# Editing a minibinder against a bacterial lactate/malate family dehydrogenase

The target is a bacterial dehydrogenase of the lactate/malate family.

Target sequence: MANKITIIGAGQVGSTVAYALTLKQLASEIVIIDIIKDKAMGEAMDIRQGTPFIGPVNVRDGDYEDAKGSDIVIFTSGVGRKPGQSRLDLTQTNVDIAKSVIPVITKACPNALYVIVANPVDILTYQFIKMSGIPASRIFGTG

Starting binder sequence: MSEDKFLIDFLEEYAESIKDPDVRERFKRVARDFREKAEVFSEGTAKTFVRILLVLFSLFSPEDDPSEYVKEFARREL

Predicted complex (target, then binder):
């Protein structure tokens, strides 16, 4: 089945997920979006260079218009807490990022399934449900 | 549908096998949530979604190797 998947975030989590999905050939098209555009472009290039013998998976960077038609959107941010980092600081940072992203991505992909990987996942999943018109049945938190 | 039930049962069985208790409880919640919501998925989308979740579970549980679960899943489905 040819599927289109968009990954929000080109940090360690997002790039690792994109690479794994490419190696497993779970999508025909993968769009990587990051607020820092060069980061998404660099990760897409790295994946293409590292997977030349894998079957055809179109891995590219893009903006939210490029996400249109995605079957699945994976929302990522940093992985886990670092030593010394307060839970409150991590929460506020990630809530602020989500405030800017959720309206744009959910408008572009109103019919997609959403997987929330970012921490704190319960808070961000709730935020996703409350801020978007996406039915809760299509939003999945990984925690 | 019998295929959706099988996929849901497999995902839950995989989550129960995770050795790290914090990761196991996280992924058990995801598997349960998938069961409760599975009726909104199209025929092929549920299968693809389970495979994506298995990839995500393996990335967050480095002590577990999901390849045997994926192989067993493929044997049952294919």
């Amino acid at each position: 089945m040819a599927n289109k998947i968009t990954i929000i975030g080109a940090g360690q989590v997002g790039s690792t997920v994109a690479y794994a999905l490419t190696l497993k050939q779970l999508a025909s098209e993968i769009v990587i979006i990051d607020i820092i555009k060069d980061k998404a472009m660099g990760e897409a290039m790295d994946i293409r260079q590292g997977t030349p013998f894998i079957g055809p998976v179109n891995v590219r960077d893009g903006d939210y218009e490029d996400a249109k038609g995605s079957d699945i959107v994976i929302f990522t941010s940093g992985v886990g807490r670092k030593p010394g980092q307060s839970r409150l600081d991590l929460t506020q940072t990630n809530v602020d990022i989500a405030k800017s992203v959720i309206p744009v991505i959910t408008k572009a992909c109103p019919n997609a399934l959403y997987v929330i990987v970012a921490n704190p996942v319960d808070i961000l999943t709730y935020q996703f449900i409350k801020m978007s018109g996406i039915p809760a049945s299509r939003i999945f938190g990984t925690g | 549908m019998s295929e959706d039930k099988f996929l849901i049962d497999f995902l839950e069985e995989y989550a129960e096998s995770i050795k790290d208790p914090d990761v196991r409880e996280r992924f058990k919640r995801v598997a349960r949530d998938f069961r409760e919501k599975a009726e909104v998925f199209s025929e092929g989308t549920a299968k693809t979604f389970v495979r994506i979740l298995l990839v995500l579970f393996s990335l967050f549980s480095p002590e577990d190797d999901p390849s045997e679960y994926v192989k067993e899943f493929a044997r049952r489905e294919l």

All structures and outcomes here are computed rather than measured, with each edit judged by how a prediction model rates the interface.

## Phe49 to Glu

Changing the binder's Phe49 to Glu gives a predicted loss against the starting design, which serves as the reference. Phe49, in helix 3, packs against the target's Ile72, Leu113, Val115 and Phe140. The variant cannot be placed confidently, plausibly because this hydrophobic patch offers a carboxylate no partner.

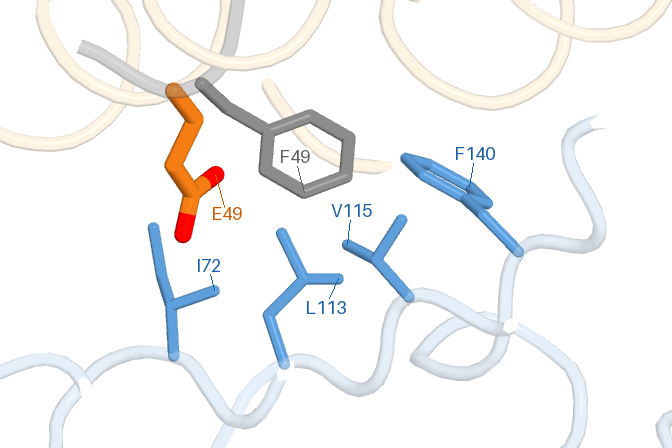
Phe49 to Glu beside Ile72, Leu113, Val115 and Phe140, with the old side chain gray, the new one orange and target residues blue. Throughout, dashed lines are the polar contacts of just the one model drawn; the text goes by what most predictions agree on, which may be fewer bonds.

## Phe49 to Pro

With Pro at position 49, the binder is predicted to bind more weakly. Its placement is again uncertain. Proline cannot cover the patch as the aromatic ring does, and it may also disturb the helix.

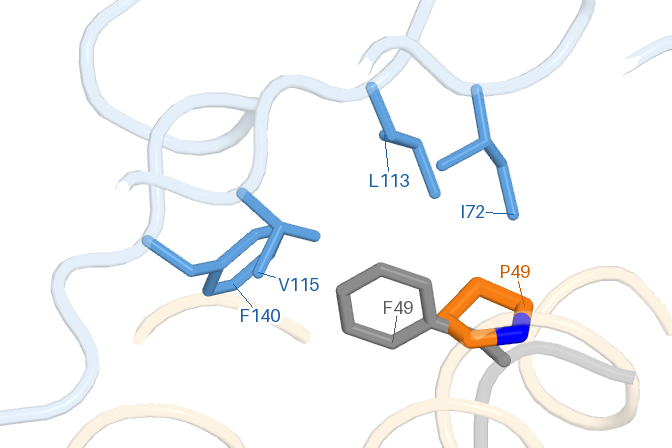
Phe49 to Pro, with the target's Ile72, Leu113, Val115 and Phe140.

## Arg29 to Lys

Replacing Arg29 with Lys leaves predicted affinity about level. In helix 2, the arginine hydrogen-bonds to the backbone of the target's Gly143, while lysine finds no lasting contact. That bond seems to contribute little here, and the reference stays.

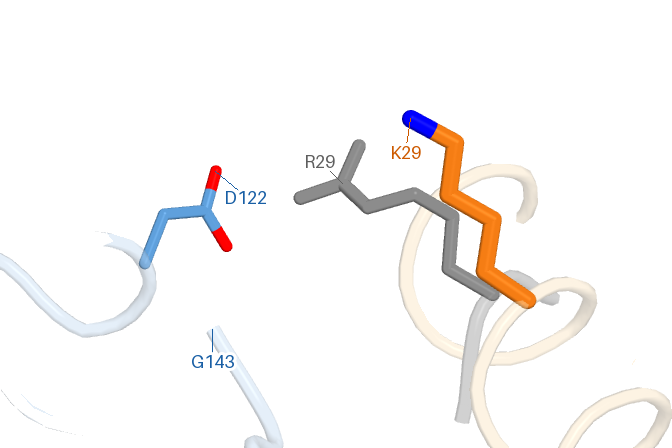
Arg29 to Lys, with the target's Asp122 and Gly143.

## Val30 to Leu and Leu56 to Phe

Together, Val30 to Leu and Leu56 to Phe are inferior by the score. In the reference, Val30 rests on the target's Thr142 and Leu56 on its Val17. Either larger side chain could crowd the interface, but the variant has no reliable pose and the two effects cannot be separated.

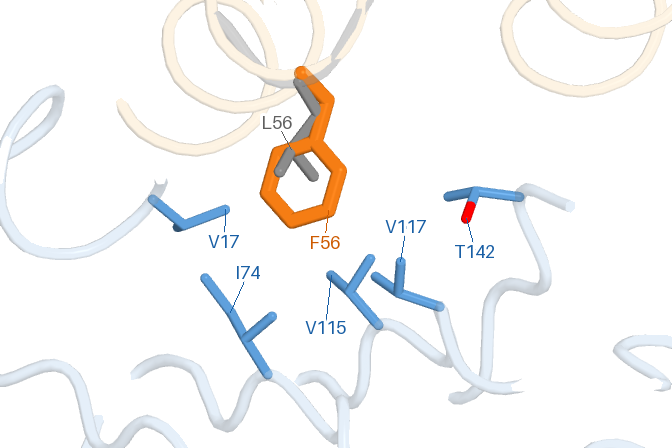
Leu56 to Phe, with the target's Val17, Ile74, Val115, Val117 and Thr142.

## Leu59 to Gln

Leu59 to Gln makes no appreciable predicted difference. The leucine, late in helix 3, lies against the target's Thr16. A polar group may be tolerable there, although the variant's position is too uncertain to show what glutamine does. The edit is not kept.

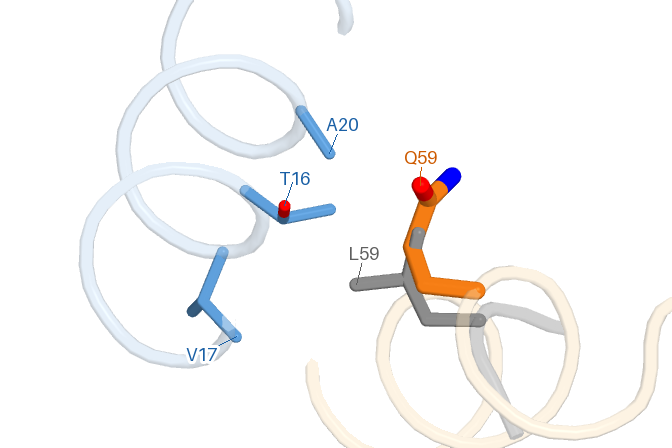
Leu59 to Gln, with the target's Thr16, Val17 and Ala20.

## Leu56 to Gly

Predicted affinity falls when Leu56 becomes Gly. The side chain that met the target's Val17 is gone, and no dependable arrangement emerges. Lost hydrophobic packing and a more flexible helix 3 are both plausible causes.

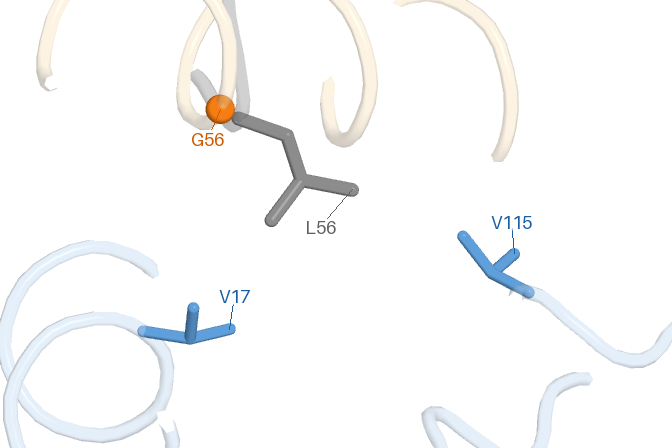
Leu56 to Gly, with the target's Val17 and Val115.

## Leu54 to Val

Leu54 to Val brings a predicted gain, and this variant becomes the reference. Neither side chain at this helix 3 position consistently touches the target. Nearby, the binder's Phe57 picks up the target's Thr142, while its Phe60 leaves Val117. The benefit is presumably indirect.

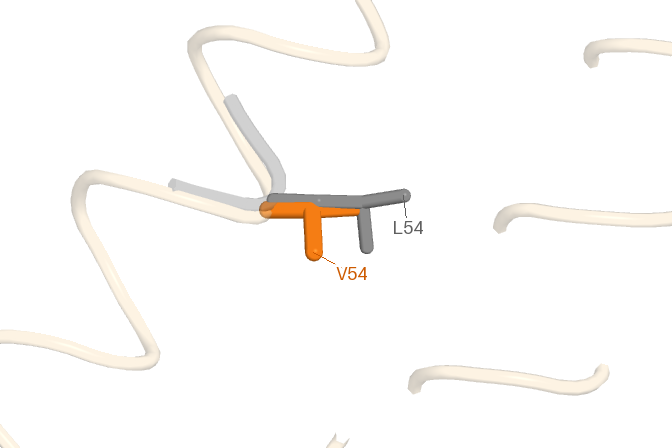
Leu54 to Val, with no target residue near enough to draw.

## Val40 to His and Phe41 to Leu

With Val40 to His and Phe41 to Leu, the binder is predicted to bind much more tightly, and both edits enter the reference. Val40, at the end of helix 2, only grazes the target's Ser137 and Arg138, whereas His40 packs on Ser137. In the adjoining loop, Leu41 keeps the phenylalanine's contacts with Leu113 and Phe140, and the binder's Phe34 now also meets Phe140. The pair may fit this surface more closely, but neither edit can be credited alone.

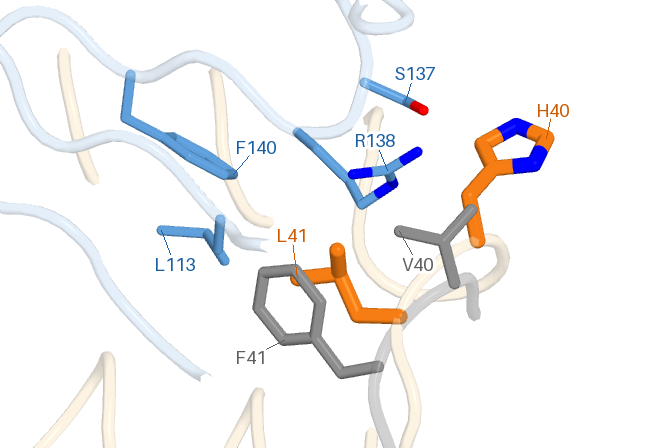
Val40 to His and Phe41 to Leu, with the target's Leu113, Ser137, Arg138 and Phe140.

## Phe49 to Tyr

Phe49 to Tyr produces a predicted loss. The ring still meets the target's Leu113, Val115 and Phe140, but the added hydroxyl probably sits poorly among them. Elsewhere, the binder's Leu59 and Phe60 gain contacts, while Asp33, Leu56 and Phe57 each lose one.

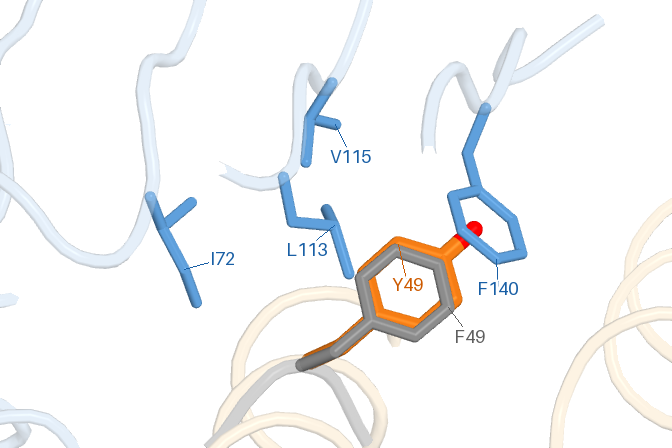
Phe49 to Tyr, with the target's Ile72, Leu113, Val115 and Phe140.

## Ser58 to Pro and Ser61 to Phe

Combining Ser58 to Pro with Ser61 to Phe lowers predicted affinity. Neither position, one late in helix 3 and one in the next loop, holds a contact before or after. The binder's Val55 gains the target's Lys24 and Leu26, but contacts from Arg26 and Arg29 to Gly143 and from Leu56 to Val117 are lost. This variant alone cannot show which edit is responsible.

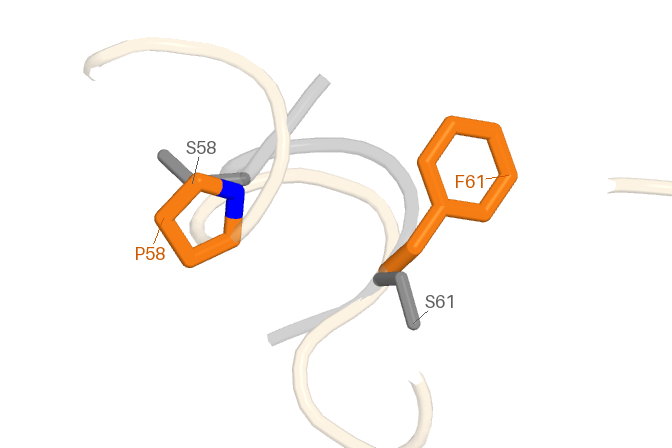
Ser58 to Pro and Ser61 to Phe, with no target residue near enough to draw.

## Leu53 to Ile

Leu53 to Ile is about even with the reference by the score. In helix 3, the leucine has no regular target partner, and isoleucine merely brushes the target's Val115 and Thr142. So light a touch apparently adds little, and Leu53 stays.

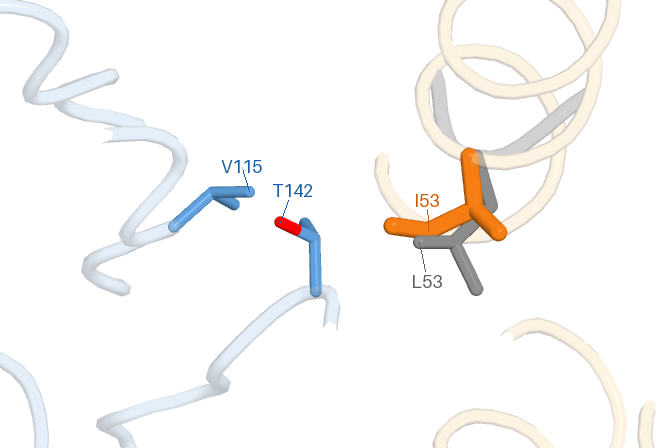
Leu53 to Ile, with the target's Val115 and Thr142.

## Ser58 to Pro

On its own, Ser58 to Pro is superior by the score and joins the reference. Proline makes no steady target contact, so it may act by reshaping the end of helix 3. The binder's Leu41, Val55 and Phe60 gain the target's Arg138, Lys24 and Thr142 respectively, while Ile52, Leu56 and Leu59 give up contacts. The earlier paired loss therefore points to Phe61, at least alongside Pro58.

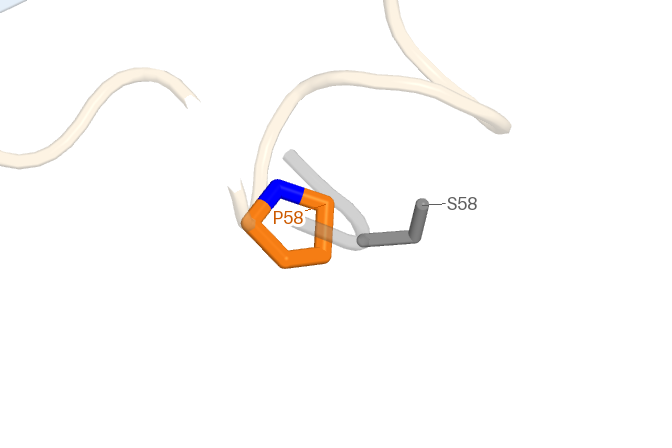
Ser58 to Pro, with no target residue near enough to draw.

## Arg26 to Glu

Predicted affinity falls sharply with Arg26 to Glu. The helix 2 arginine hydrogen-bonds to the backbone of the target's Thr142 and packs on Gly143. Glutamate bonds to the Gly143 backbone instead, but the binder shifts and its Arg29 loses the bond to that residue. This end of the target chain seems to suit a positive hydrogen-bond donor better than an acid.

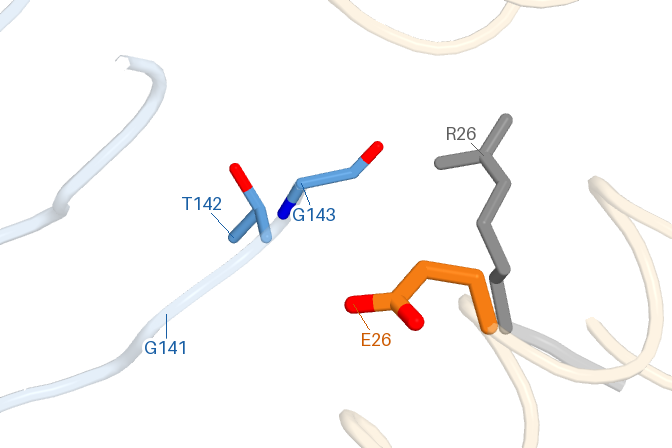
Arg26 to Glu, with the target's Gly141, Thr142 and Gly143.

## Val30 to Ile

Val30 to Ile causes a large predicted loss. Both side chains pack on the target's Thr142, yet the binder's Phe60, Val70 and Phe73 lose Val117, Ile123 and Leu88 respectively, despite new contacts from Ile52 and Val55. One extra methylene may be too much here, which would also fit the earlier variant containing Leu30.

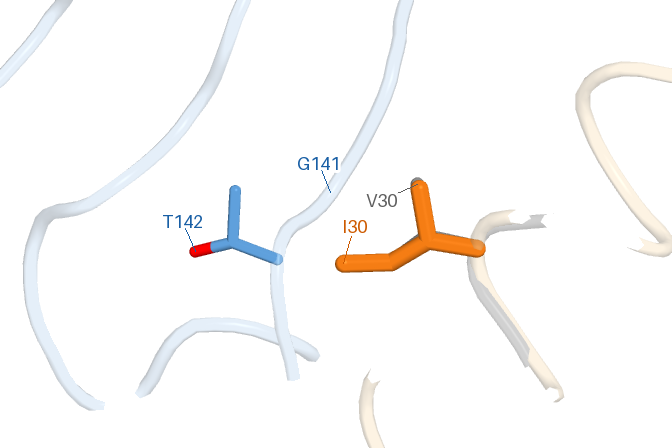
Val30 to Ile, with the target's Gly141 and Thr142.

## Phe49 to Tyr and Phe73 to Val

The variant carrying Phe49 to Tyr and Phe73 to Val is predicted to bind far more weakly. Tyr49 keeps the phenylalanine's partners, but the binder moves. In helix 4, Phe73 spans the target's Leu88, Thr91, Gln92 and Val95, and the shorter valine holds none of them. That missing packing may matter, but its cost is confounded with the tyrosine's.

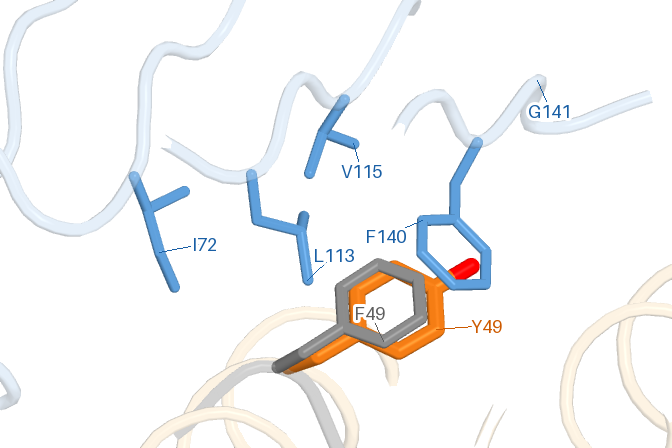
Phe49 to Tyr in the paired variant, with the target's Ile72, Leu113, Val115, Phe140 and Gly141.

## Phe49 to Tyr in the Pro58 background

Phe49 to Tyr alone is far inferior to the present reference by the score. Its own contacts persist, but the binder shifts: Asp33 and Phe34 leave the target's Phe140, and Leu41 leaves Arg138. The hydroxyl again appears ill suited to the patch. Since tyrosine suffices for a large loss, the previous variant does not establish the value of Phe73.

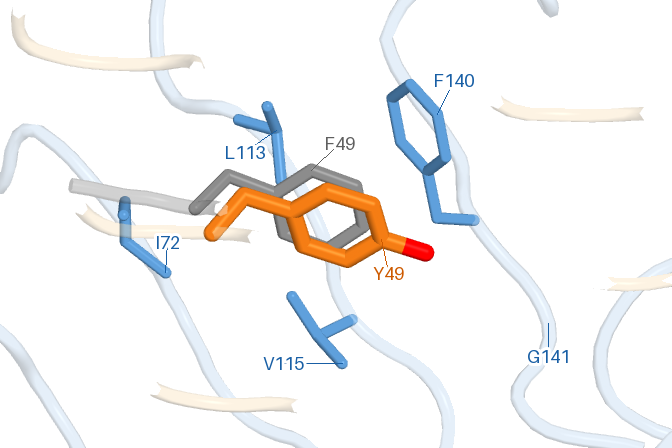
Phe49 to Tyr alone, with the target's Ile72, Leu113, Val115, Phe140 and Gly141.

## Lys47 to Arg

Predicted affinity hardly moves with Lys47 to Arg, and the reference is unchanged. In helix 3, lysine stays clear of the target and arginine just reaches its Met1, suggesting a peripheral site. The binder's Phe73 loses Leu88 and Gln92 without evident cost.

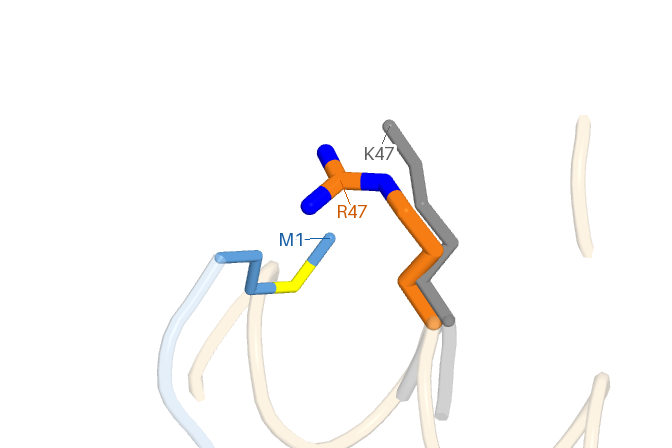
Lys47 to Arg, with the target's Met1.

## Thr45 to Asn and Thr48 to Glu

A large predicted loss follows Thr45 to Asn with Thr48 to Glu. Both threonines, early in helix 3, pack on the target's Ile72, and Thr45 also meets Leu113. Asn45 keeps only Leu113, Glu48 turns to Met1 and Ala2, and the binder shifts. More polar side chains probably cover Ile72 poorly, though either edit could dominate.

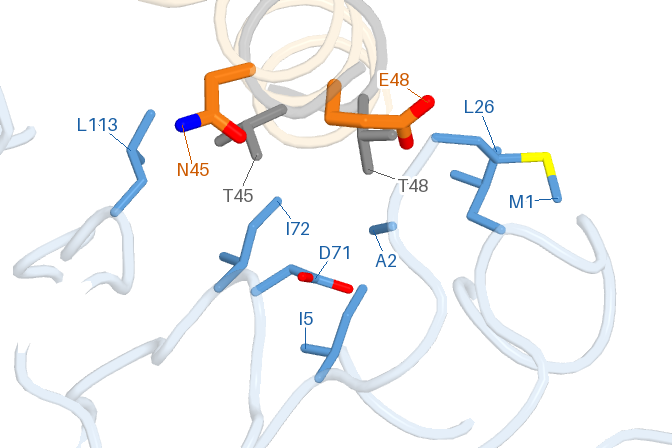
Thr45 to Asn and Thr48 to Glu, with target residues including Met1, Ala2, Ile72 and Leu113.

## His40 to Glu

His40 to Glu sends predicted affinity steeply down. Glutamate retains the packing on the target's Ser137 and even adds a hydrogen bond to it, so the local contacts do not explain the result. Farther away, the binder's Phe60 loses Val117 and Thr142, and Val70 loses Ile123.

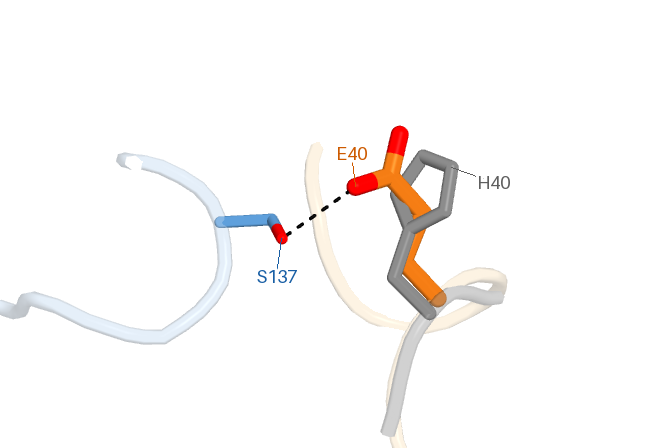
His40 to Glu, with the target's Ser137.

## What the target wants from a binder

The best design carries Val40 to His, Phe41 to Leu, Leu54 to Val and Ser58 to Pro. It is predicted to bind much more tightly than the start, and its interface is modelled with confidence.

Final binder sequence: MSEDKFLIDFLEEYAESIKDPDVRERFKRVARDFREKAEHLSEGTAKTFVRILVVLFPLFSPEDDPSEYVKEFARREL

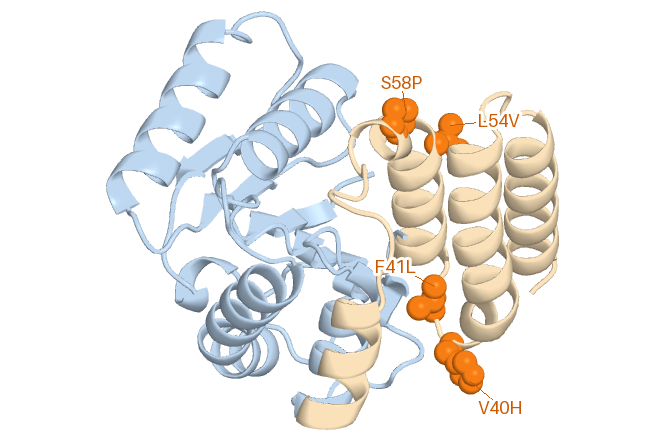
The final complex, with the target pale blue, the binder pale orange and side chains that differ from the start as orange spheres.

The predictions favor hydrophobic cover for the target's Leu113, Val115 and Phe140, centered on the binder's Phe49 and supported by Phe34 and Leu41. Beside this core, they favor His40 against Ser137 and compact threonines at 45 and 48 against Ile72. At the target's Thr142 and Gly143, they favor a small Val30 and the hydrogen-bonding Arg26. Leu56 supplies further nonpolar packing, while Val54 and Pro58 appear to help indirectly. The binder's Lys37 bonds to the backbone of Ala136 and Ile139, and its Phe73 covers a target helix, but neither is tested alone.

The predictions disfavor Glu, Pro or Tyr at binder position 49, Glu at 26 or 40, extra bulk at 30, Gly at 56, Asn45 paired with Glu48, and Phe61 alongside Pro58.